# Designing a minibinder against a virion structural protein

An exposed β-strand edge poses a particular chemical problem. Its backbone offers hydrogen bonds to almost any well-aligned strand, so a specific partner must also fit the nonpolar and charged side chains around it. The target here, a virion structural protein, presents such an edge.

Target sequence: MSSLKTTIRAGIGYESKKSLDQRDVVDTVTASPDILLGSGTGTGKADIAFCDTRTLAASSSENLDLAGGITDAFGATVNFVKVKAIEIENPAASLSNLTIGASGANAFVGPFADASDGIVLKPGEKVILVSPAGWPVTPATADILKVANSAGGSVDYKIKIVGASA

Starting binder, 88 residues: DDDDDDDDDDDELRRAMQEIAAELLEELKEKGLSWRFDVEVMPADSDDEDGYFLIIAAFFYDDDTPEERKEAFKALQRLIEKFREKRQ

Structure prediction before any mutation:
Amino acid sequence: MSSLKTTIRAGIGYESKKSLDQRDVVDTVTASPDILLGSGTGTGKADIAFCDTRTLAASSSENLDLAGGITDAFGATVNFVKVKAIEIENPAASLSNLTIGASGANAFVGPFADASDGIVLKPGEKVILVSPAGWPVTPATADILKVANSAGGSVDYKIKIVGASA
Amino acid sequence: DDDDDDDDDDDELRRAMQEIAAELLEELKEKGLSWRFDVEVMPADSDDEDGYFLIIAAFFYDDDTPEERKEAFKALQRLIEKFREKRQ
């Protein structure tokens, strides 16, 4: 990836515009600042990203290997050395709960307290986890982010991961 | 049963979720945790999705100790559960 600009927005901003006969009037409100990650691998920077919609059948799970088991939008294998932001959403129309993390073996622990800890997302819930310095990924031994679906039905969950190759 | 009051369940759901999010944000402010967490209710970010999302953001810093990271994770889980309780 030759360049990457990352914006993490967790607030409401708006721009409202009204055209008048001789001029425009604009009302702009920023509720909170964006968090920006520059291009690179150091703190506050990122150079690789993964974005996908993934399908899990009811009562199934998958292990996302952050060190070479996933493919970016350009078809390239993604090898995170550090993860700096994770966004996961369980769509509002879902009939199921998702559990994120809790892989145990070979766990990418990152934002989780322990290899057995996970976050449950009910339909219409989204979590955004941010660490500008990054959480380490260790190939083969600490590289698995597990996503598990409950018994309710098939789910198409959405995931975005941003991080560094070094 | 006014037209404005009864004819849009989505607007009522949106307002209820936004009020809960505002309550949680005030609680975070009172506890001094607004630097660690943010809570939003937003429409789906895709034309292919309908509905409203509860968005919880958690921020982690390089000077967090391992114990502070554990407490942040526990607080994140409590925040999610509190939203669900109020939504009921």

Binder strand 2 pairs with the target backbone from G124 to V130. Helix 2 lies over the target segment from F112 to E125, and strand 1 meets the loop holding target A10 and G11. All structures and outcomes below come from computational prediction and assessment of the interface, not from measurement.

## Trial 1: E40L

Binder E40, in strand 1, rests against target A10 and G11. Changing it to leucine is predicted to be harmless but brings no gain. Leucine touches the same residues, suggesting that this contact does not need a charge. E40 stays.

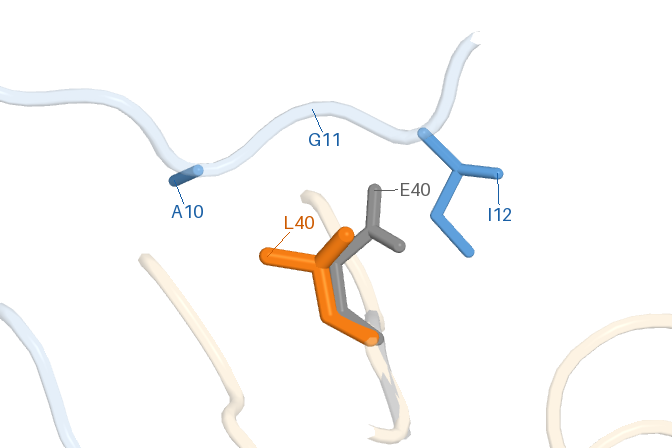
E40L beside target A10, G11 and I12, with the old side chain gray, the new one orange and target residues blue. These views use one predicted model apiece and draw its polar contacts as dashes; the description keeps to bonds found in a majority of the models.

## Trial 2: E40R/A58K

This trial reverses the charge at binder position 40 and puts lysine in place of A58, whose backbone hydrogen-bonds to target I128 and V130. Predicted affinity decreases sharply, and the binder cannot be placed reliably. A long, charged side chain may crowd the paired strands, but either mutation could be responsible.

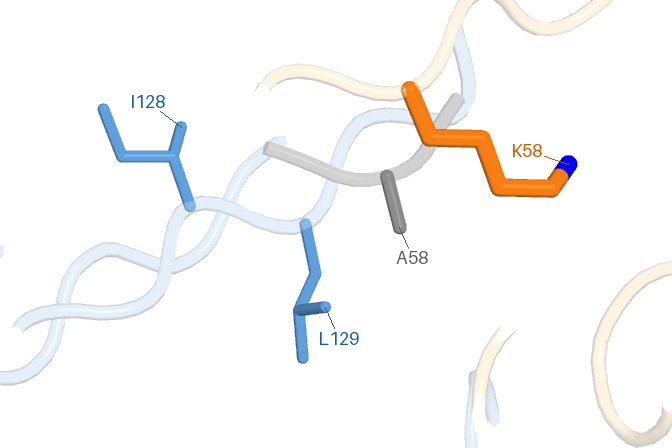
A58K near target I128 and L129, with the variant overlaid on the earlier design's pose.

## Trial 3: F53N

Binder F53, early in strand 2, lies against target E89, P91 and G124. With asparagine, predicted affinity is about the same. N53 keeps the G124 contact, loses P91 and hydrogen-bonds to E89, so a polar interaction may compensate for the lost ring. The design keeps F53.

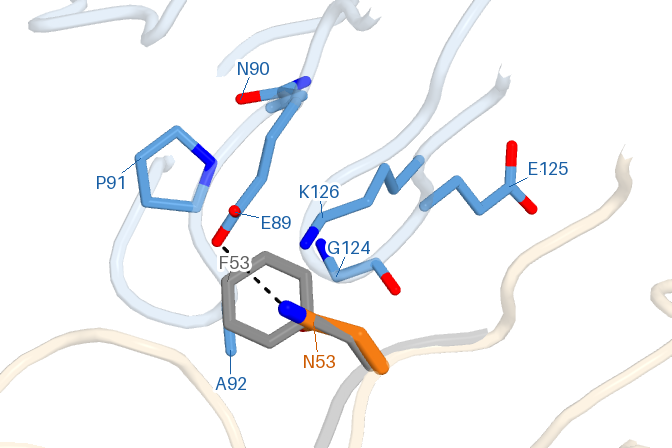
F53N with target E89 to A92 and G124 to K126.

## Trial 4: E49P/F73L

Binder E49 is a loop residue with no steady target contact, whereas F73 in helix 2 nestles among target F112, A113, D117, G118 and I119. Together, proline and leucine are predicted to be very harmful. L73 loses A113 and the binder shifts. New contacts form around target R9, A10 and I12, but binder L54 loses its backbone bonds to G124 and K126, and binder L76 leaves V127. Weakened strand pairing may explain the loss, though this trial cannot separate the mutations.

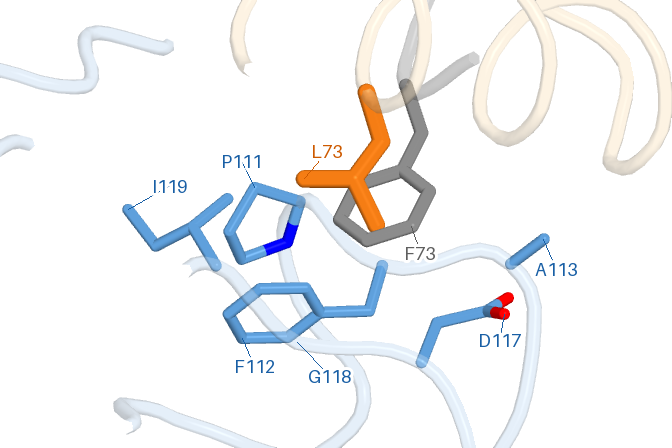
F73L amid target P111 to A113 and D117 to I119.

## Trial 5: F73Y

Tyrosine adds a hydroxyl to the binder ring that touches target F112, A113 and D117 to I119. The predicted effect is negative. Y73 hydrogen-bonds to the G118 backbone but loses I119, and binder L76 again parts from V127. The new bond apparently does not repay the disturbed nonpolar packing.

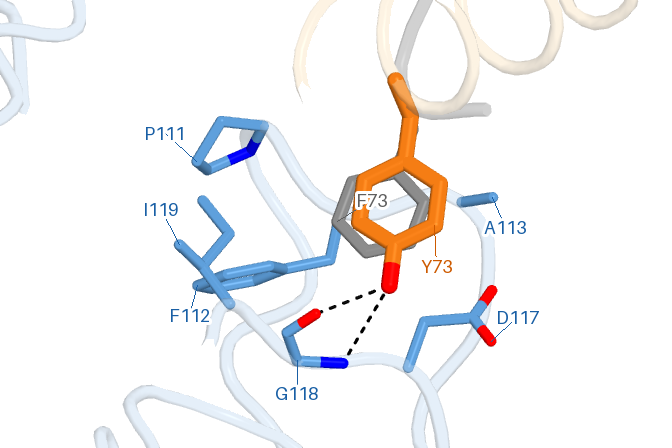
F73Y with target residues including F112, G118 and I119.

## Trial 6: F73L

Leucine now replaces the same binder ring with no accompanying mutation. Predicted affinity is lower. L73 retains only target F112 and D117, and the binder shifts, losing the L54 backbone bonds and the L76 contact. New salt bridges, from binder D45 to target K158 and binder R87 to target E125, do not make up the difference. The ring probably helps hold the whole binder in position. The larger loss in trial 4 suggests that E49P adds a cost of its own.

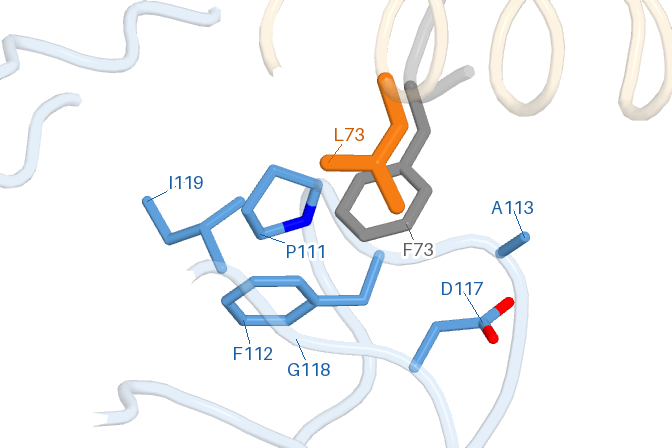
F73L with target residues including F112, A113 and D117.

## Trial 7: I56V

Binder I56, in the middle of strand 2, hydrogen-bonds through its backbone to target K126 and I128. Shortening it to valine is predicted to be helpful. The same bonds remain, so the contacts do not explain the gain. Valine suits β-strands and might fit more easily within the binder. I56V is carried forward as the best design so far.

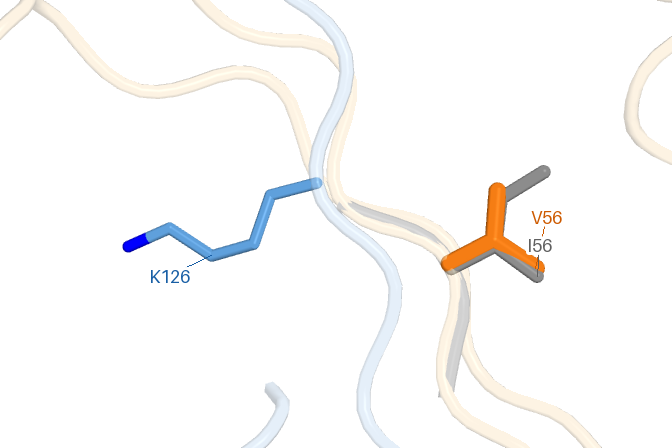
I56V beside target K126.

## Trial 8: E49P/A57L

In the best design so far, binder E49 sits near the like-charged target E89, and A57 in strand 2 only grazes target A10 and I128. With proline and leucine at these positions, predicted affinity decreases steeply. Yet the charge clash disappears, L57 presses against A10 and I128, and binder F60 and L76 gain target L129 and I119, respectively. These contacts do not account for the loss. Proline may strain the loop, or leucine may crowd the sheet.

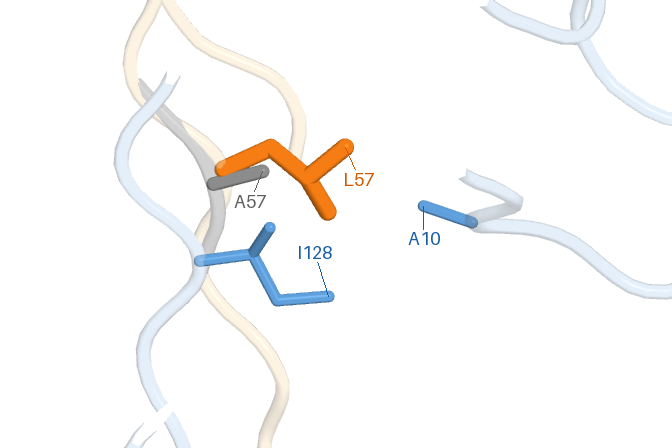
A57L next to target A10 and I128.

## Trial 9: F73S

Small, polar serine replaces binder F73, whose ring spans target F112 to I119. The predicted effect is strongly negative. S73 hydrogen-bonds to the P111 backbone and still touches F112 and A113, and binder K74 also reaches A113. However, contact with D117 to I119 vanishes. As with tyrosine, a hydrogen bond seems a poor exchange for the fit of phenylalanine.

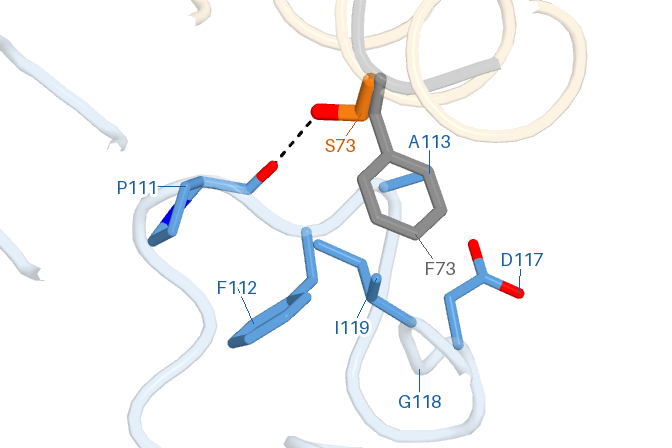
F73S with target residues including P111, F112 and A113.

## Trial 10: D38Y/F73L

Binder D38, in strand 1, touches target A10 and hydrogen-bonds to the G11 backbone. It becomes tyrosine, while leucine replaces the ring beside target F112. The pair is predicted to be severely harmful, leaving no dependable binding arrangement. F73L is already unfavorable alone, and disturbing the G11 bond may compound the damage.

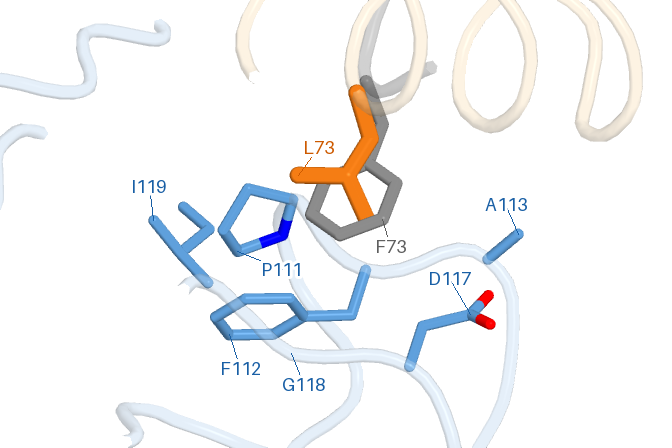
F73L near target P111 to A113 and D117 to I119.

## Trial 11: L54N/F60I

These mutations lie toward opposite ends of binder strand 2. L54 bonds to the backbone of target G124 and K126 and touches E125. F60 bonds to the V130 backbone and contacts P111, S131 and W135. Predicted affinity is far lower, and the binder's placement becomes uncertain. Asparagine favors strands less than leucine does, and isoleucine lacks a broad aromatic face, so either could loosen the pairing.

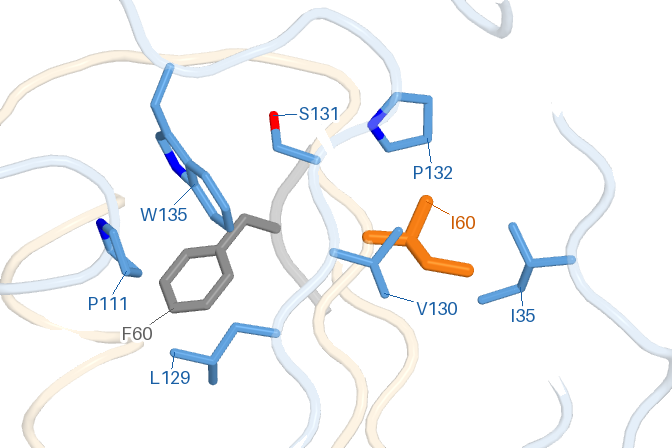
F60I with target residues including P111, V130, S131 and W135.

## Trial 12: R84L

Binder R84, in helix 2, forms a salt bridge with target E125, hydrogen-bonds to the V120 backbone and lies against the like-charged K122. Leucine is predicted to be very harmful, and no trustworthy complex emerges. It can form neither polar interaction, which suggests that they outweigh any repulsion from K122.

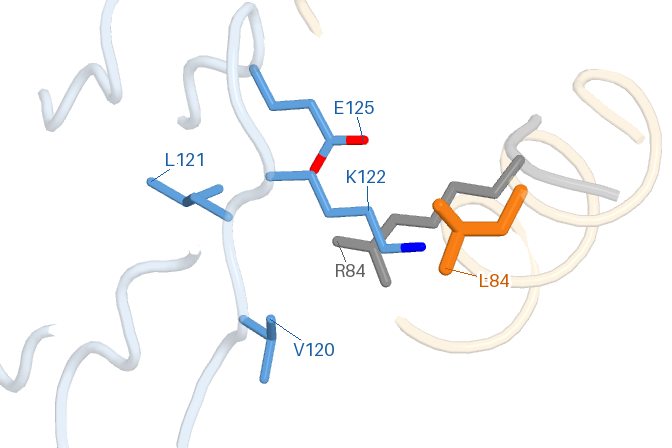
R84L near target V120, L121, K122 and E125, with the variant overlaid on the earlier design's pose.

## Trial 13: F59L/F73L

Two binder rings become leucines: F59 in strand 2, which touches target A10, I35 and V130, and F73 beside target F112. Predicted affinity decreases greatly, with no reliable docking position. Shrinking both probably leaves too little nonpolar contact, although F59L is not tested alone.

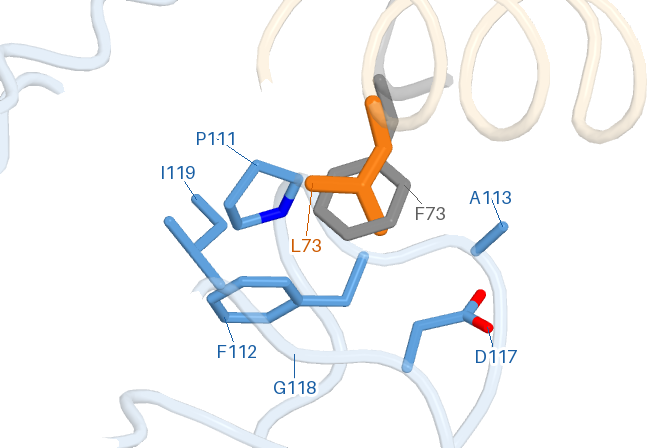
F73L with target residues including F112, D117 and I119.

## Trial 14: R69K/I80Y

Both positions lie in binder helix 2. R69 has no steady target contact, and I80 only brushes target I119 and E125. With lysine and tyrosine, predicted affinity increases. Y80 lies against I119, L121, E125 and V127 and hydrogen-bonds to the K126 backbone. K69 just reaches target G110, while binder L54 loses its E125 contact. Tyrosine plausibly fills unused space while satisfying its hydroxyl, but neither mutation is isolated. Both join I56V in the best design so far.

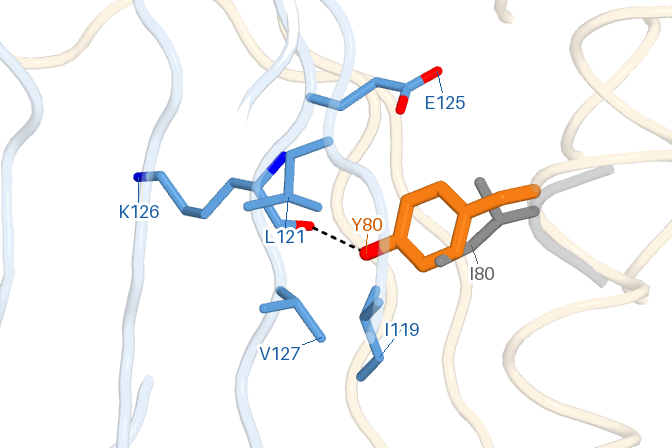
I80Y among target I119, L121, E125, K126 and V127.

## Trial 15: S46T

Binder S46, in a loop, hydrogen-bonds to target K158. Threonine is predicted to be harmless, without improving the design. T46 loses the bond and makes only marginal contact with K158, suggesting that this bond contributes little. S46 stays.

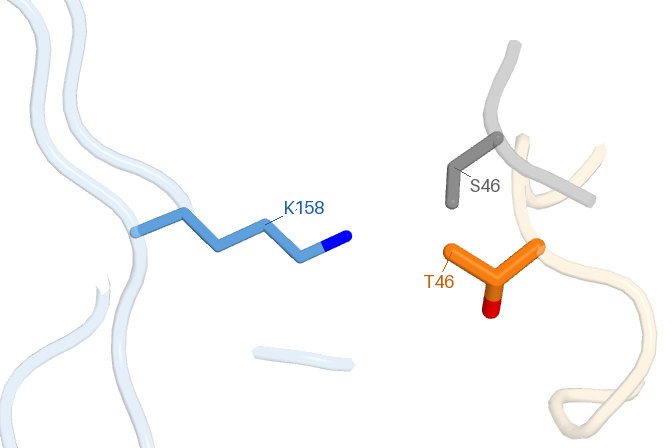
S46T beside target K158.

## Trial 16: A57Y

Binder A57, now in faint contact with target I128, becomes tyrosine. The predicted effect is large and negative, and the binder's position is unresolved. There may be no room for a bulky residue here, which would also fit the result of the A57L pair.

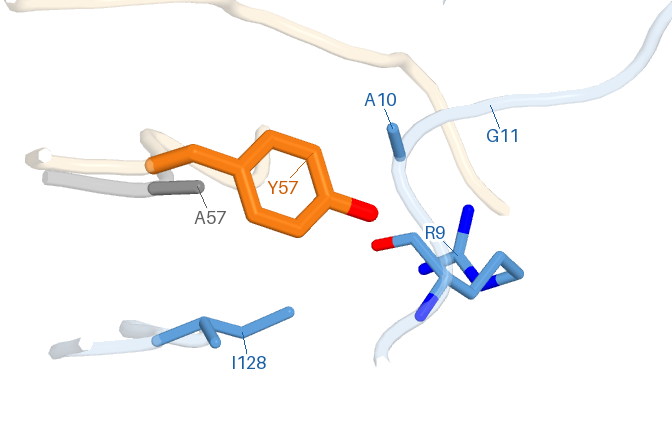
A57Y near target R9, A10, G11 and I128, with the variant overlaid on the earlier design's pose.

## What the target asks of a binder

The best design overall carries I56V/R69K/I80Y. Its interface is modelled with confidence, and its predicted affinity is much higher than that of the starting binder.

Final binder: DDDDDDDDDDDELRRAMQEIAAELLEELKEKGLSWRFDVEVMPADSDDEDGYFLIVAAFFYDDDTPEEKKEAFKALQRLYEKFREKRQ

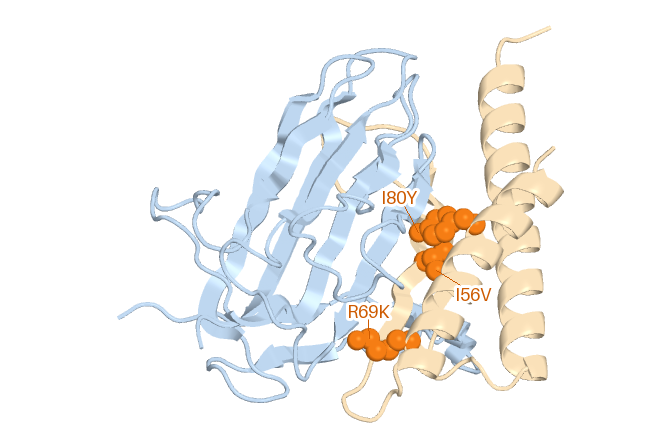
The final complex, with the target pale blue, the binder pale orange and side chains that differ from the start as orange spheres.

The predictions favor a binder strand whose backbone at positions 54, 56, 58 and 60 pairs with target G124 to V130. Valine is preferred to isoleucine at 56, and alanine is the safest choice at 57 and 58. L54, F59 and F60 are worth retaining, though they were changed only in pairs of mutations.

On the binder helix, the predictions favor phenylalanine at 73 against target F112 to I119, and arginine at 84 to reach V120 and E125. Tyrosine at 80, introduced with K69, covers the nonpolar patch of target I119, L121 and V127. Binder positions 40, 46 and 53 tolerate the single substitutions tried.

The changes to avoid are leucine, tyrosine or serine at 73, a nonpolar replacement for R84, bulk at 57 and probably proline at 49. In these models, an added hydrogen bond or salt bridge does not compensate for disturbing the central packing or the strand pairing.